Q: The target is an HPt domain-containing protein from Eubacteriales.

Target sequence: MDKERLKAAGIDADGALERLMGSEALMARLFRKFLEDGTFAALLESVNAGEKEEALKASHTLKGMCGNLSMDRLYRLFTAQVDLMRSEDWDGAAAMMPQISAAYEEAVSAIRDCFG

Starting binder: MTYREQLLERIKELIKFADNKGSDEAVERVLHMYNPVDDAPESGLPALEAQLTELDREIREELS

This is the structural model for those sequences.
Amino acid sequence: MDKERLKAAGIDADGALERLMGSEALMARLFRKFLEDGTFAALLESVNAGEKEEALKASHTLKGMCGNLSMDRLYRLFTAQVDLMRSEDWDGAAAMMPQISAAYEEAVSAIRDCFG
Amino acid sequence: MTYREQLLERIKELIKFADNKGSDEAVERVLHMYNPVDDAPESGLPALEAQLTELDREIREELS
Repeated sequence: MDKERLKAAGIDADGALERLMGSEALMARLFRKFLEDGTFAALLESVNAGEKEEALKASHTLKGMCGNLSMDRLYRLFTAQVDLMRSEDWDGAAAMMPQISAAYEEAVSAIRDCFG
Repeated sequence: MTYREQLLERIKELIKFADNKGSDEAVERVLHMYNPVDDAPESGLPALEAQLTELDREIREELS
């Protein structure tokens, strides 16, 4: 497992392993499941369409998934986005999408390289 | 071992139980409690312990 590749993409591999009782097999399965997950596409669609309820639901789901997998960079970004949405700052939440998309693509690239 | 550390160990043990039963969905549900316990002030831990105890009961009932 290339922990430095994952760390560069904002993923704390050591933290994820510790939570999973050292099981690299479980870690790999959960990260591969993340690659198949459609929630980011749903976030992008709902933000672009101005669908606030769906955007909040997608962002909150992504926050949870990233927290589970110690994807710390994305976890912090989605936490901030959810907070903006809940405070009714929808323009601020939408403005985060370029930074979030870049971080998401970096994480997905690293996961494919390490587990795909 | 501190109270927080004890709760984190309970979370990891329940993750192992769910993994042994072959339920990645249950693993993910339990994982959701890790950061809240790790990050909470001491005054928030009793409420999280209550949540964890209920989740523990639910997971063991569902997978038994």

A: Every structure and binding outcome here is a prediction, with no measured affinity behind it.

Q: The first round is Asp19Asn+Leu31Val. The binder's Asp19 touches target Leu26 and forms a salt bridge with Arg29, while its Leu31 rests against target Arg19, Leu20 and Asn68. Tighter, looser or the same?

A: Looser, by prediction, so the starting design remains the incumbent. Asn19 keeps Leu26 but loses the salt bridge, and Val31 reaches only Asn68. Binder Glu28 and His32 also lose backbone hydrogen bonds with Asn68, though Tyr34 and Asp38 gain polar contacts with target Arg19. Valine may be too short, but this pair alone cannot assign blame.

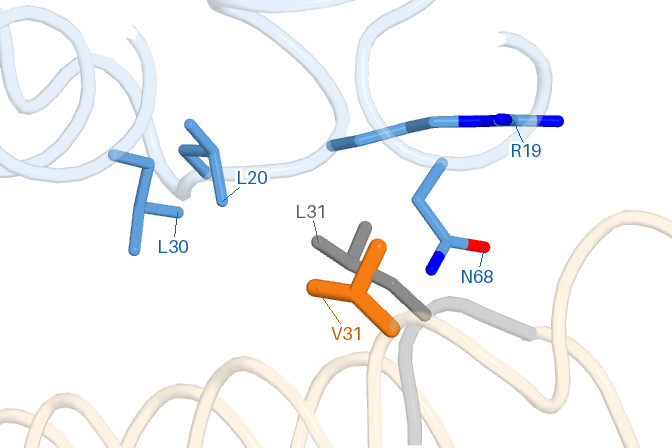
Leu31Val, with the old side chain gray, the new one orange, and target Arg19, Leu20, Leu30 and Asn68 blue. Throughout, dashed lines are the polar contacts of just the one model drawn; the text counts only contacts that most of the models share.

Q: Binder Ile15 grazes target Arg19, Leu20 and Leu26. Binder Glu28 contacts target Leu30, with a salt bridge to Lys33 and a backbone hydrogen bond with Asn68. What happens with Ile15Asp+Glu28Gln?

A: Predicted binding drops sharply, and the binder finds no reliable placement. Putting a charge beside leucines and removing the partner of Lys33 could each be costly.

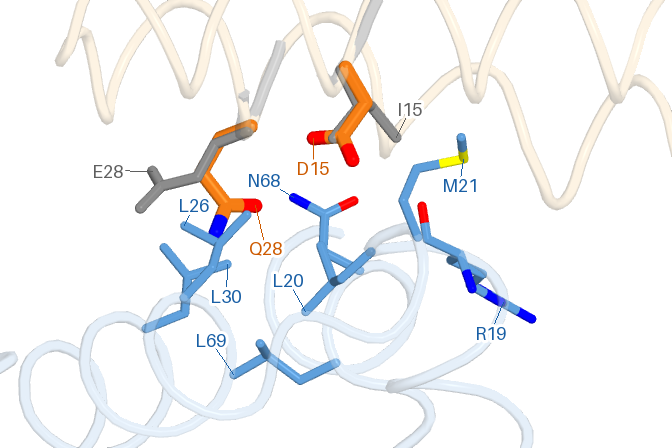
Ile15Asp+Glu28Gln laid onto the incumbent's pose, near target Leu20, Leu26, Leu30 and Asn68.

Q: Lys16, on the binder's first helix, only brushes target Met21. Does Lys16Ile reduce the hold?

A: Yes, the modelled hold is much reduced. Ile16 does settle against Met21, but binder Lys12 loses its salt bridge to target Glu18 and its contact with Arg19. The local hydrophobic gain seems to come at a neighbor's expense.

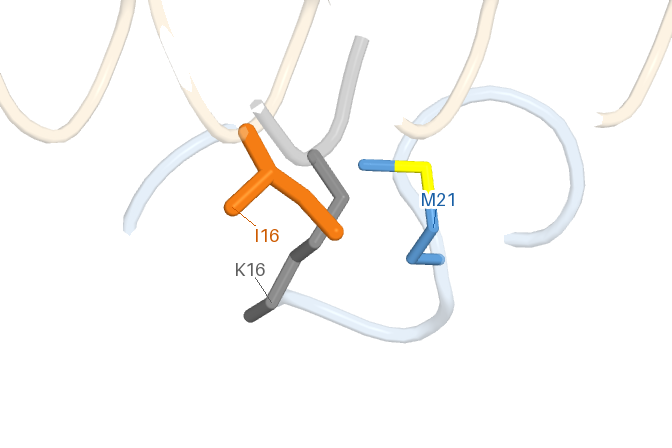
Lys16Ile beside target Met21.

Q: Asp19Asn+Leu31Asn again changes the binder's partner for target Leu26 and Arg29, along with the leucine against Arg19, Leu20 and Asn68. Which way does binding move?

A: Steeply downward in the prediction, with no dependable binding pose. This differs from the first round only at position 31, so a polar amide appears to suit the spot beside Leu20 even less than valine does.

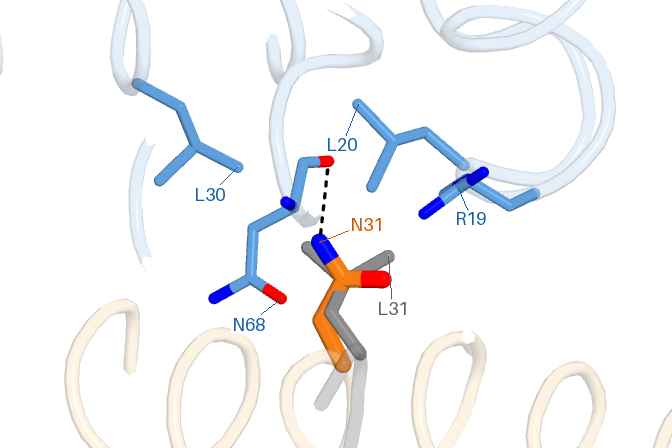
Leu31Asn among target Arg19, Leu20, Leu30 and Asn68.

Q: Is Asp19Asn alone worth it, given the aspartate's contact with target Leu26 and salt bridge to Arg29?

A: Probably, yes. A gain in binding is predicted, and this becomes the incumbent. Asn19 stays on Leu26 and hydrogen-bonds to Arg29, while binder Asp24 slips off target Leu30. A neutral amide may sit more comfortably beside a leucine, with Asp24 still offering Arg29 a countercharge. The result also points to the Leu31 substitutions as the trouble in both earlier pairs.

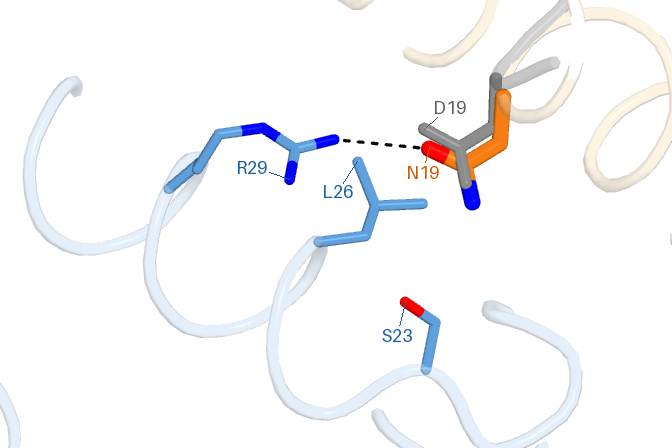
Asp19Asn beside target Ser23, Leu26 and Arg29.

Q: Tyr34, on the binder's second helix, lies against target Arg19. Is Tyr34Val likely to strengthen binding?

A: No, it is predicted to weaken it greatly. Val34 still touches Arg19, but binder residues 12, 15 and 16 lose their contacts with target Arg19, Leu20 and Met21, respectively. A broad ring may hold the arginine in a way that also supports the first helix's contacts.

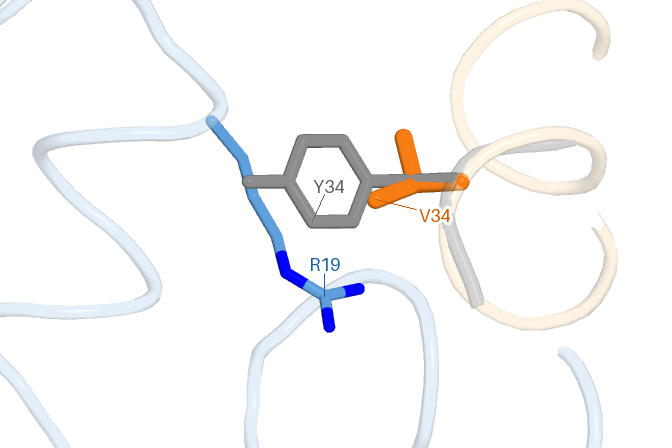
Tyr34Val against target Arg19.

Q: In the incumbent, Ile15 touches target Leu20, and Asn35 hydrogen-bonds to target Arg19 and touches Tyr75. What is the verdict on Ile15Met+Asn35Arg?

A: Looser, as modelled. Met15 moves to Met21. Arg35 contacts Gly67 and Tyr75 and forms a salt bridge with target Asp72, but brings its positive charge close to Arg19. Binder Lys12, Lys16 and Asn19 also lose contacts. Repulsion is a plausible cause, though the methionine could share the blame.

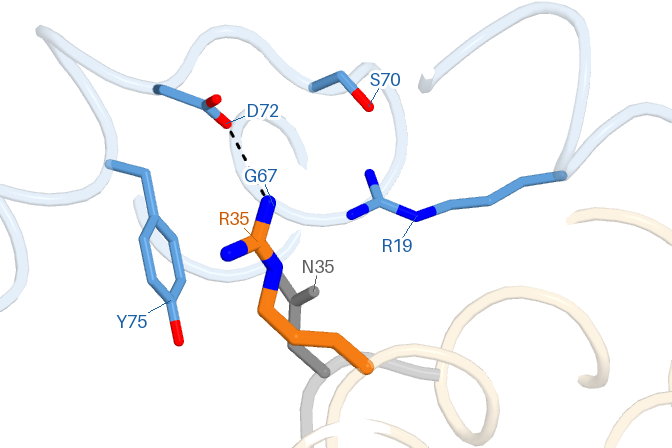
Asn35Arg among target Arg19, Gly67, Asp72 and Tyr75.

Q: Binder Val27 sits against target Leu26. What happens to binding with Val27Ile?

A: It is expected to go down. Ile27 keeps Leu26, but binder Ile15, Lys16 and Glu28 come away from target Leu20, Met21 and Leu30, respectively. The space probably fits valine closely, so an extra carbon nudges the surfaces apart.

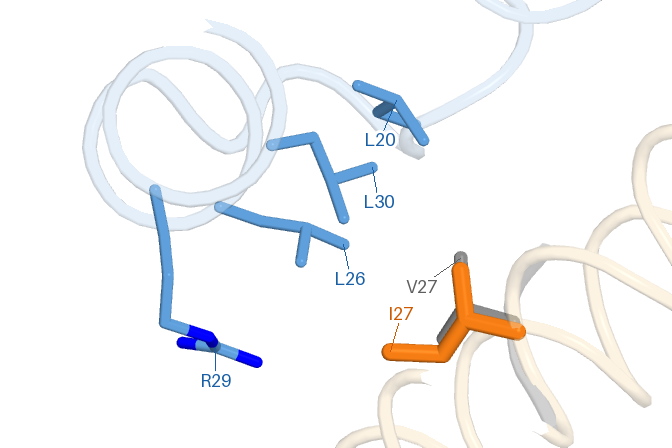
Val27Ile near target Leu20, Leu26, Arg29 and Leu30.

Q: Binder Asn19 touches target Leu26 and hydrogen-bonds to Arg29, while Glu28 lies against target Leu30 and pairs with Lys33. Does Asn19Asp+Glu28Phe loosen the hold?

A: Yes, the predicted hold is far weaker. Asp19 restores its salt bridge, and Phe28 contacts Leu30 and Leu69 but cannot pair with Lys33. Binder His32 loses target Gly64 and a backbone hydrogen bond with Asn68. Reverting position 19 undoes an earlier gain, and replacing an acid with a bulky ring may add to the cost.

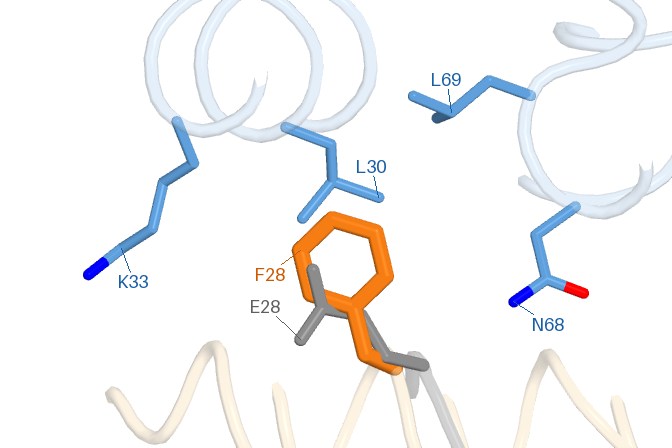
Glu28Phe among target Leu30, Lys33, Asn68 and Leu69.

Q: Binder Glu13 has no lasting contact with the target, and Tyr34 leans on target Arg19. In which direction does Glu13Val+Tyr34Ala take binding?

A: Downward, by a large predicted margin. Val13 makes no lasting contact either. Ala34 still touches Arg19, and binder Asp38 gains a salt bridge to it, but Lys12 loses touch with it. The missing ring is the likelier cause, given Tyr34Val, although Glu13Val is not tested separately.

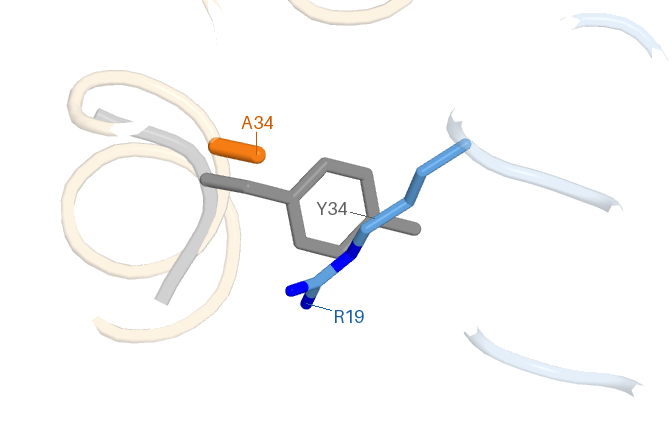
Tyr34Ala against target Arg19.

Q: Binder Ile15 contacts target Leu20, and binder Asp39 scarcely reaches target Tyr75. Is Ile15Val+Asp39Glu worth making?

A: Probably, yes. Binding is predicted to improve, and both substitutions join Asp19Asn in the new incumbent. Val15 keeps Leu20, Glu39 rests against Tyr75 and hydrogen-bonds to it, and binder Asp24 regains target Leu30. Glutamate's extra reach is an appealing explanation, but the smaller residue at 15 may help too, and neither can be credited alone.

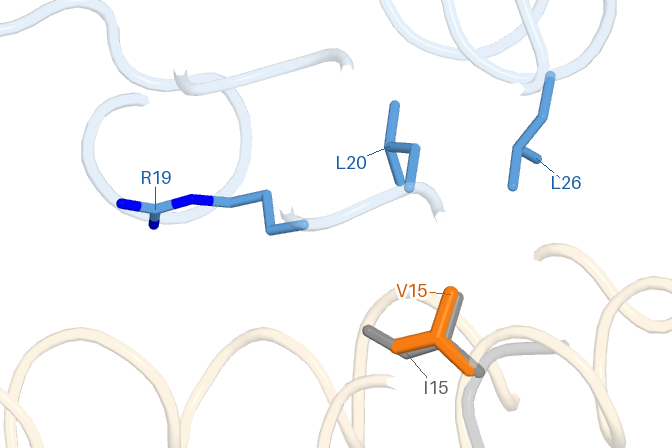
Ile15Val near target Arg19, Leu20 and Leu26.

Q: The binder's Asp24 and Glu28 form salt bridges with target Arg29 and Lys33, respectively, and both touch Leu30. Is Asp24Ala+Glu28Lys likely to strengthen binding?

A: No, the prediction is far weaker binding, without a trustworthy pose. Both acids are gone, and a lysine would face a positively charged stretch of the target. Charge mismatch is the likely reason, though each substitution's share is unknown.

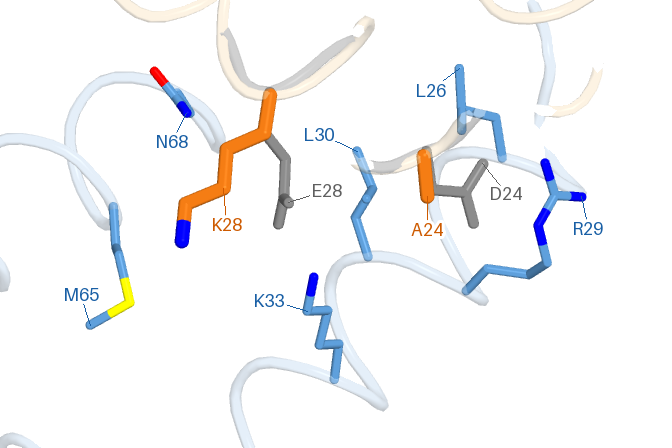
Asp24Ala+Glu28Lys laid onto the incumbent's pose, near target Arg29, Leu30, Lys33 and Asn68.

Q: Binder Asn19 meets target Leu26 and Arg29. Binder His32 touches target Gly64 and Asn68, with side-chain and backbone hydrogen bonds to the latter. Is Asn19Leu+His32Phe tighter, looser or the same?

A: Much looser, by prediction. Leu19 contacts Met21 and Leu26 but gives up the bond to Arg29. Phe32 keeps the packing and the backbone bond but loses the side-chain one. Binder Lys12 also leaves target Glu18 and Arg19. Together, the nonpolar replacements seem unable to make up for the lost polar contacts.

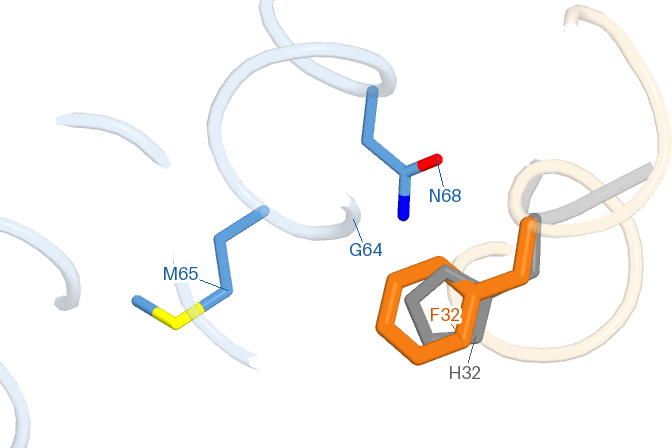
His32Phe beside target Gly64, Met65 and Asn68.

Q: What happens with Tyr34Phe, which removes the hydroxyl from the binder ring lying on target Arg19?

A: Predicted binding stays about where it is, and the incumbent keeps its tyrosine. Phe34 still lies on Arg19, and binder Asp38 gains a salt bridge to that arginine. Set beside valine and alanine, this suggests that the aromatic ring matters and the hydroxyl is dispensable.

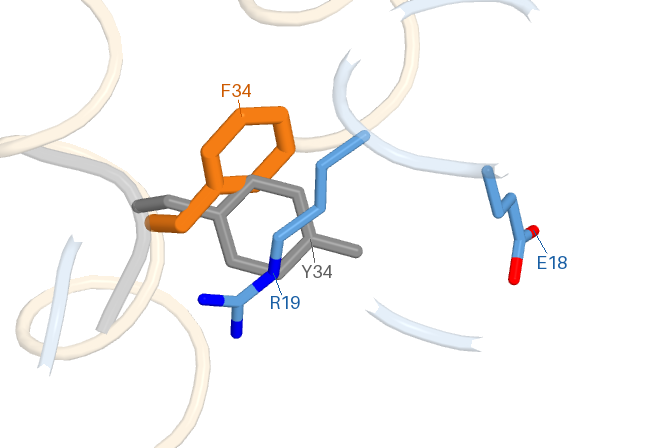
Tyr34Phe near target Glu18 and Arg19.

Q: Does Asn19Met reduce the hold? It replaces the binder amide that touches target Leu26 and hydrogen-bonds to Arg29.

A: Yes, the computed hold is reduced. Met19 reaches Leu20, Met21 and Leu26 but makes no bond to Arg29. Binder Val15 loses target Leu20, and Lys12 loses packing against Glu18 and Arg19. The longer side chain may be gaining its contacts by crowding out its neighbors.

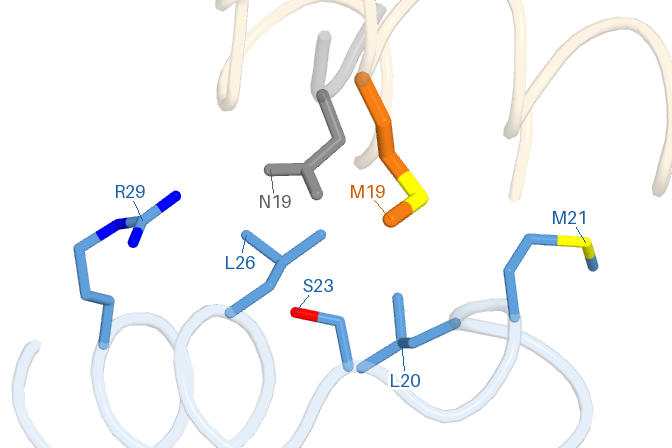
Asn19Met among target Leu20, Met21, Leu26 and Arg29.

Q: Binder Asn35 hydrogen-bonds to target Arg19 and touches Tyr75. Which way does Asn35His shift binding?

A: Downward, according to the prediction. His35 keeps both interactions and adds packing against target Gly67, with a hydrogen bond to its backbone. These contacts do not explain the decline.

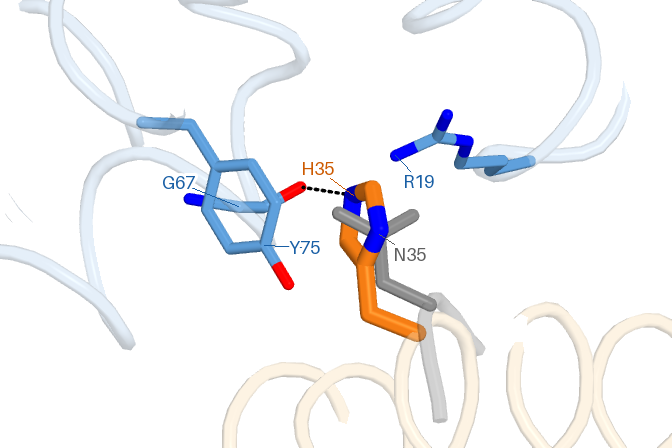
Asn35His among target Arg19, Gly67 and Tyr75.

Q: Is Asn19His worth trying, in place of the binder amide that meets target Leu26 and Arg29?

A: Probably not, since a large fall in binding is predicted. His19 keeps Leu26 but loses the hydrogen bond to Arg29, and binder Glu28 packs less against target Lys33. Being polar appears insufficient here, as the ring may be too bulky or wrongly angled to bond as asparagine does.

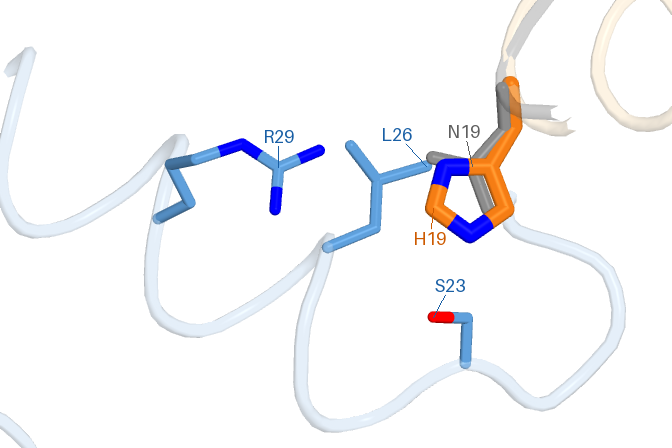
Asn19His beside target Ser23, Leu26 and Arg29.

Q: Which design is best overall?

A: The incumbent carrying Ile15Val+Asp19Asn+Asp39Glu. It is predicted to bind far better than the starting design, with a confidently modelled interface.

Final binder: MTYREQLLERIKELVKFANNKGSDEAVERVLHMYNPVDEAPESGLPALEAQLTELDREIREELS

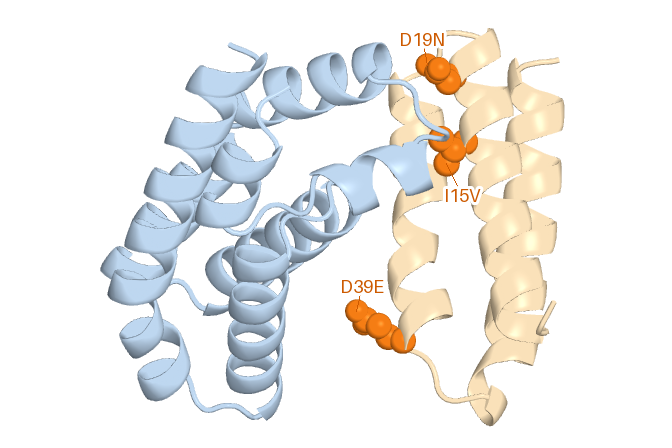
The whole final complex, with the target pale blue, the binder pale orange, and the side chains that differ from the start as orange spheres.

Q: What does this target want from a binder?

A: The predictions favor closely fitted hydrophobic side chains surrounded by specific polar partners. On the binder's first helix, that means Val15 against target Leu20, and a small neutral amide, Asn19, touching Leu26 and bonding to Arg29. Lys16 is better kept beside target Met21, and Lys12 pairs with target Glu18. Lys12 loses contacts in many weaker variants, though it is never substituted itself.

On the second helix, they favor Val27 against target Leu26, Leu31 against Arg19, Leu20 and Asn68, and an aromatic ring at 34, tyrosine or phenylalanine, on Arg19. The best design also has acids at 24 and 28 facing target Arg29 and Lys33, His32 bonding to Asn68, Asn35 bonding to Arg19, and Glu39 reaching Tyr75. Of these, only Asn35 is changed on its own, so the case for the others is less direct, as it is for Val15.

The predictions argue against extra bulk at 19, 27 or 35, smaller side chains at 31 or 34, and probably positive charge near target Arg19 or Lys33. They also caution against judging a substitution by its own new contacts, since several gain some while their neighbors lose theirs and modelled binding falls.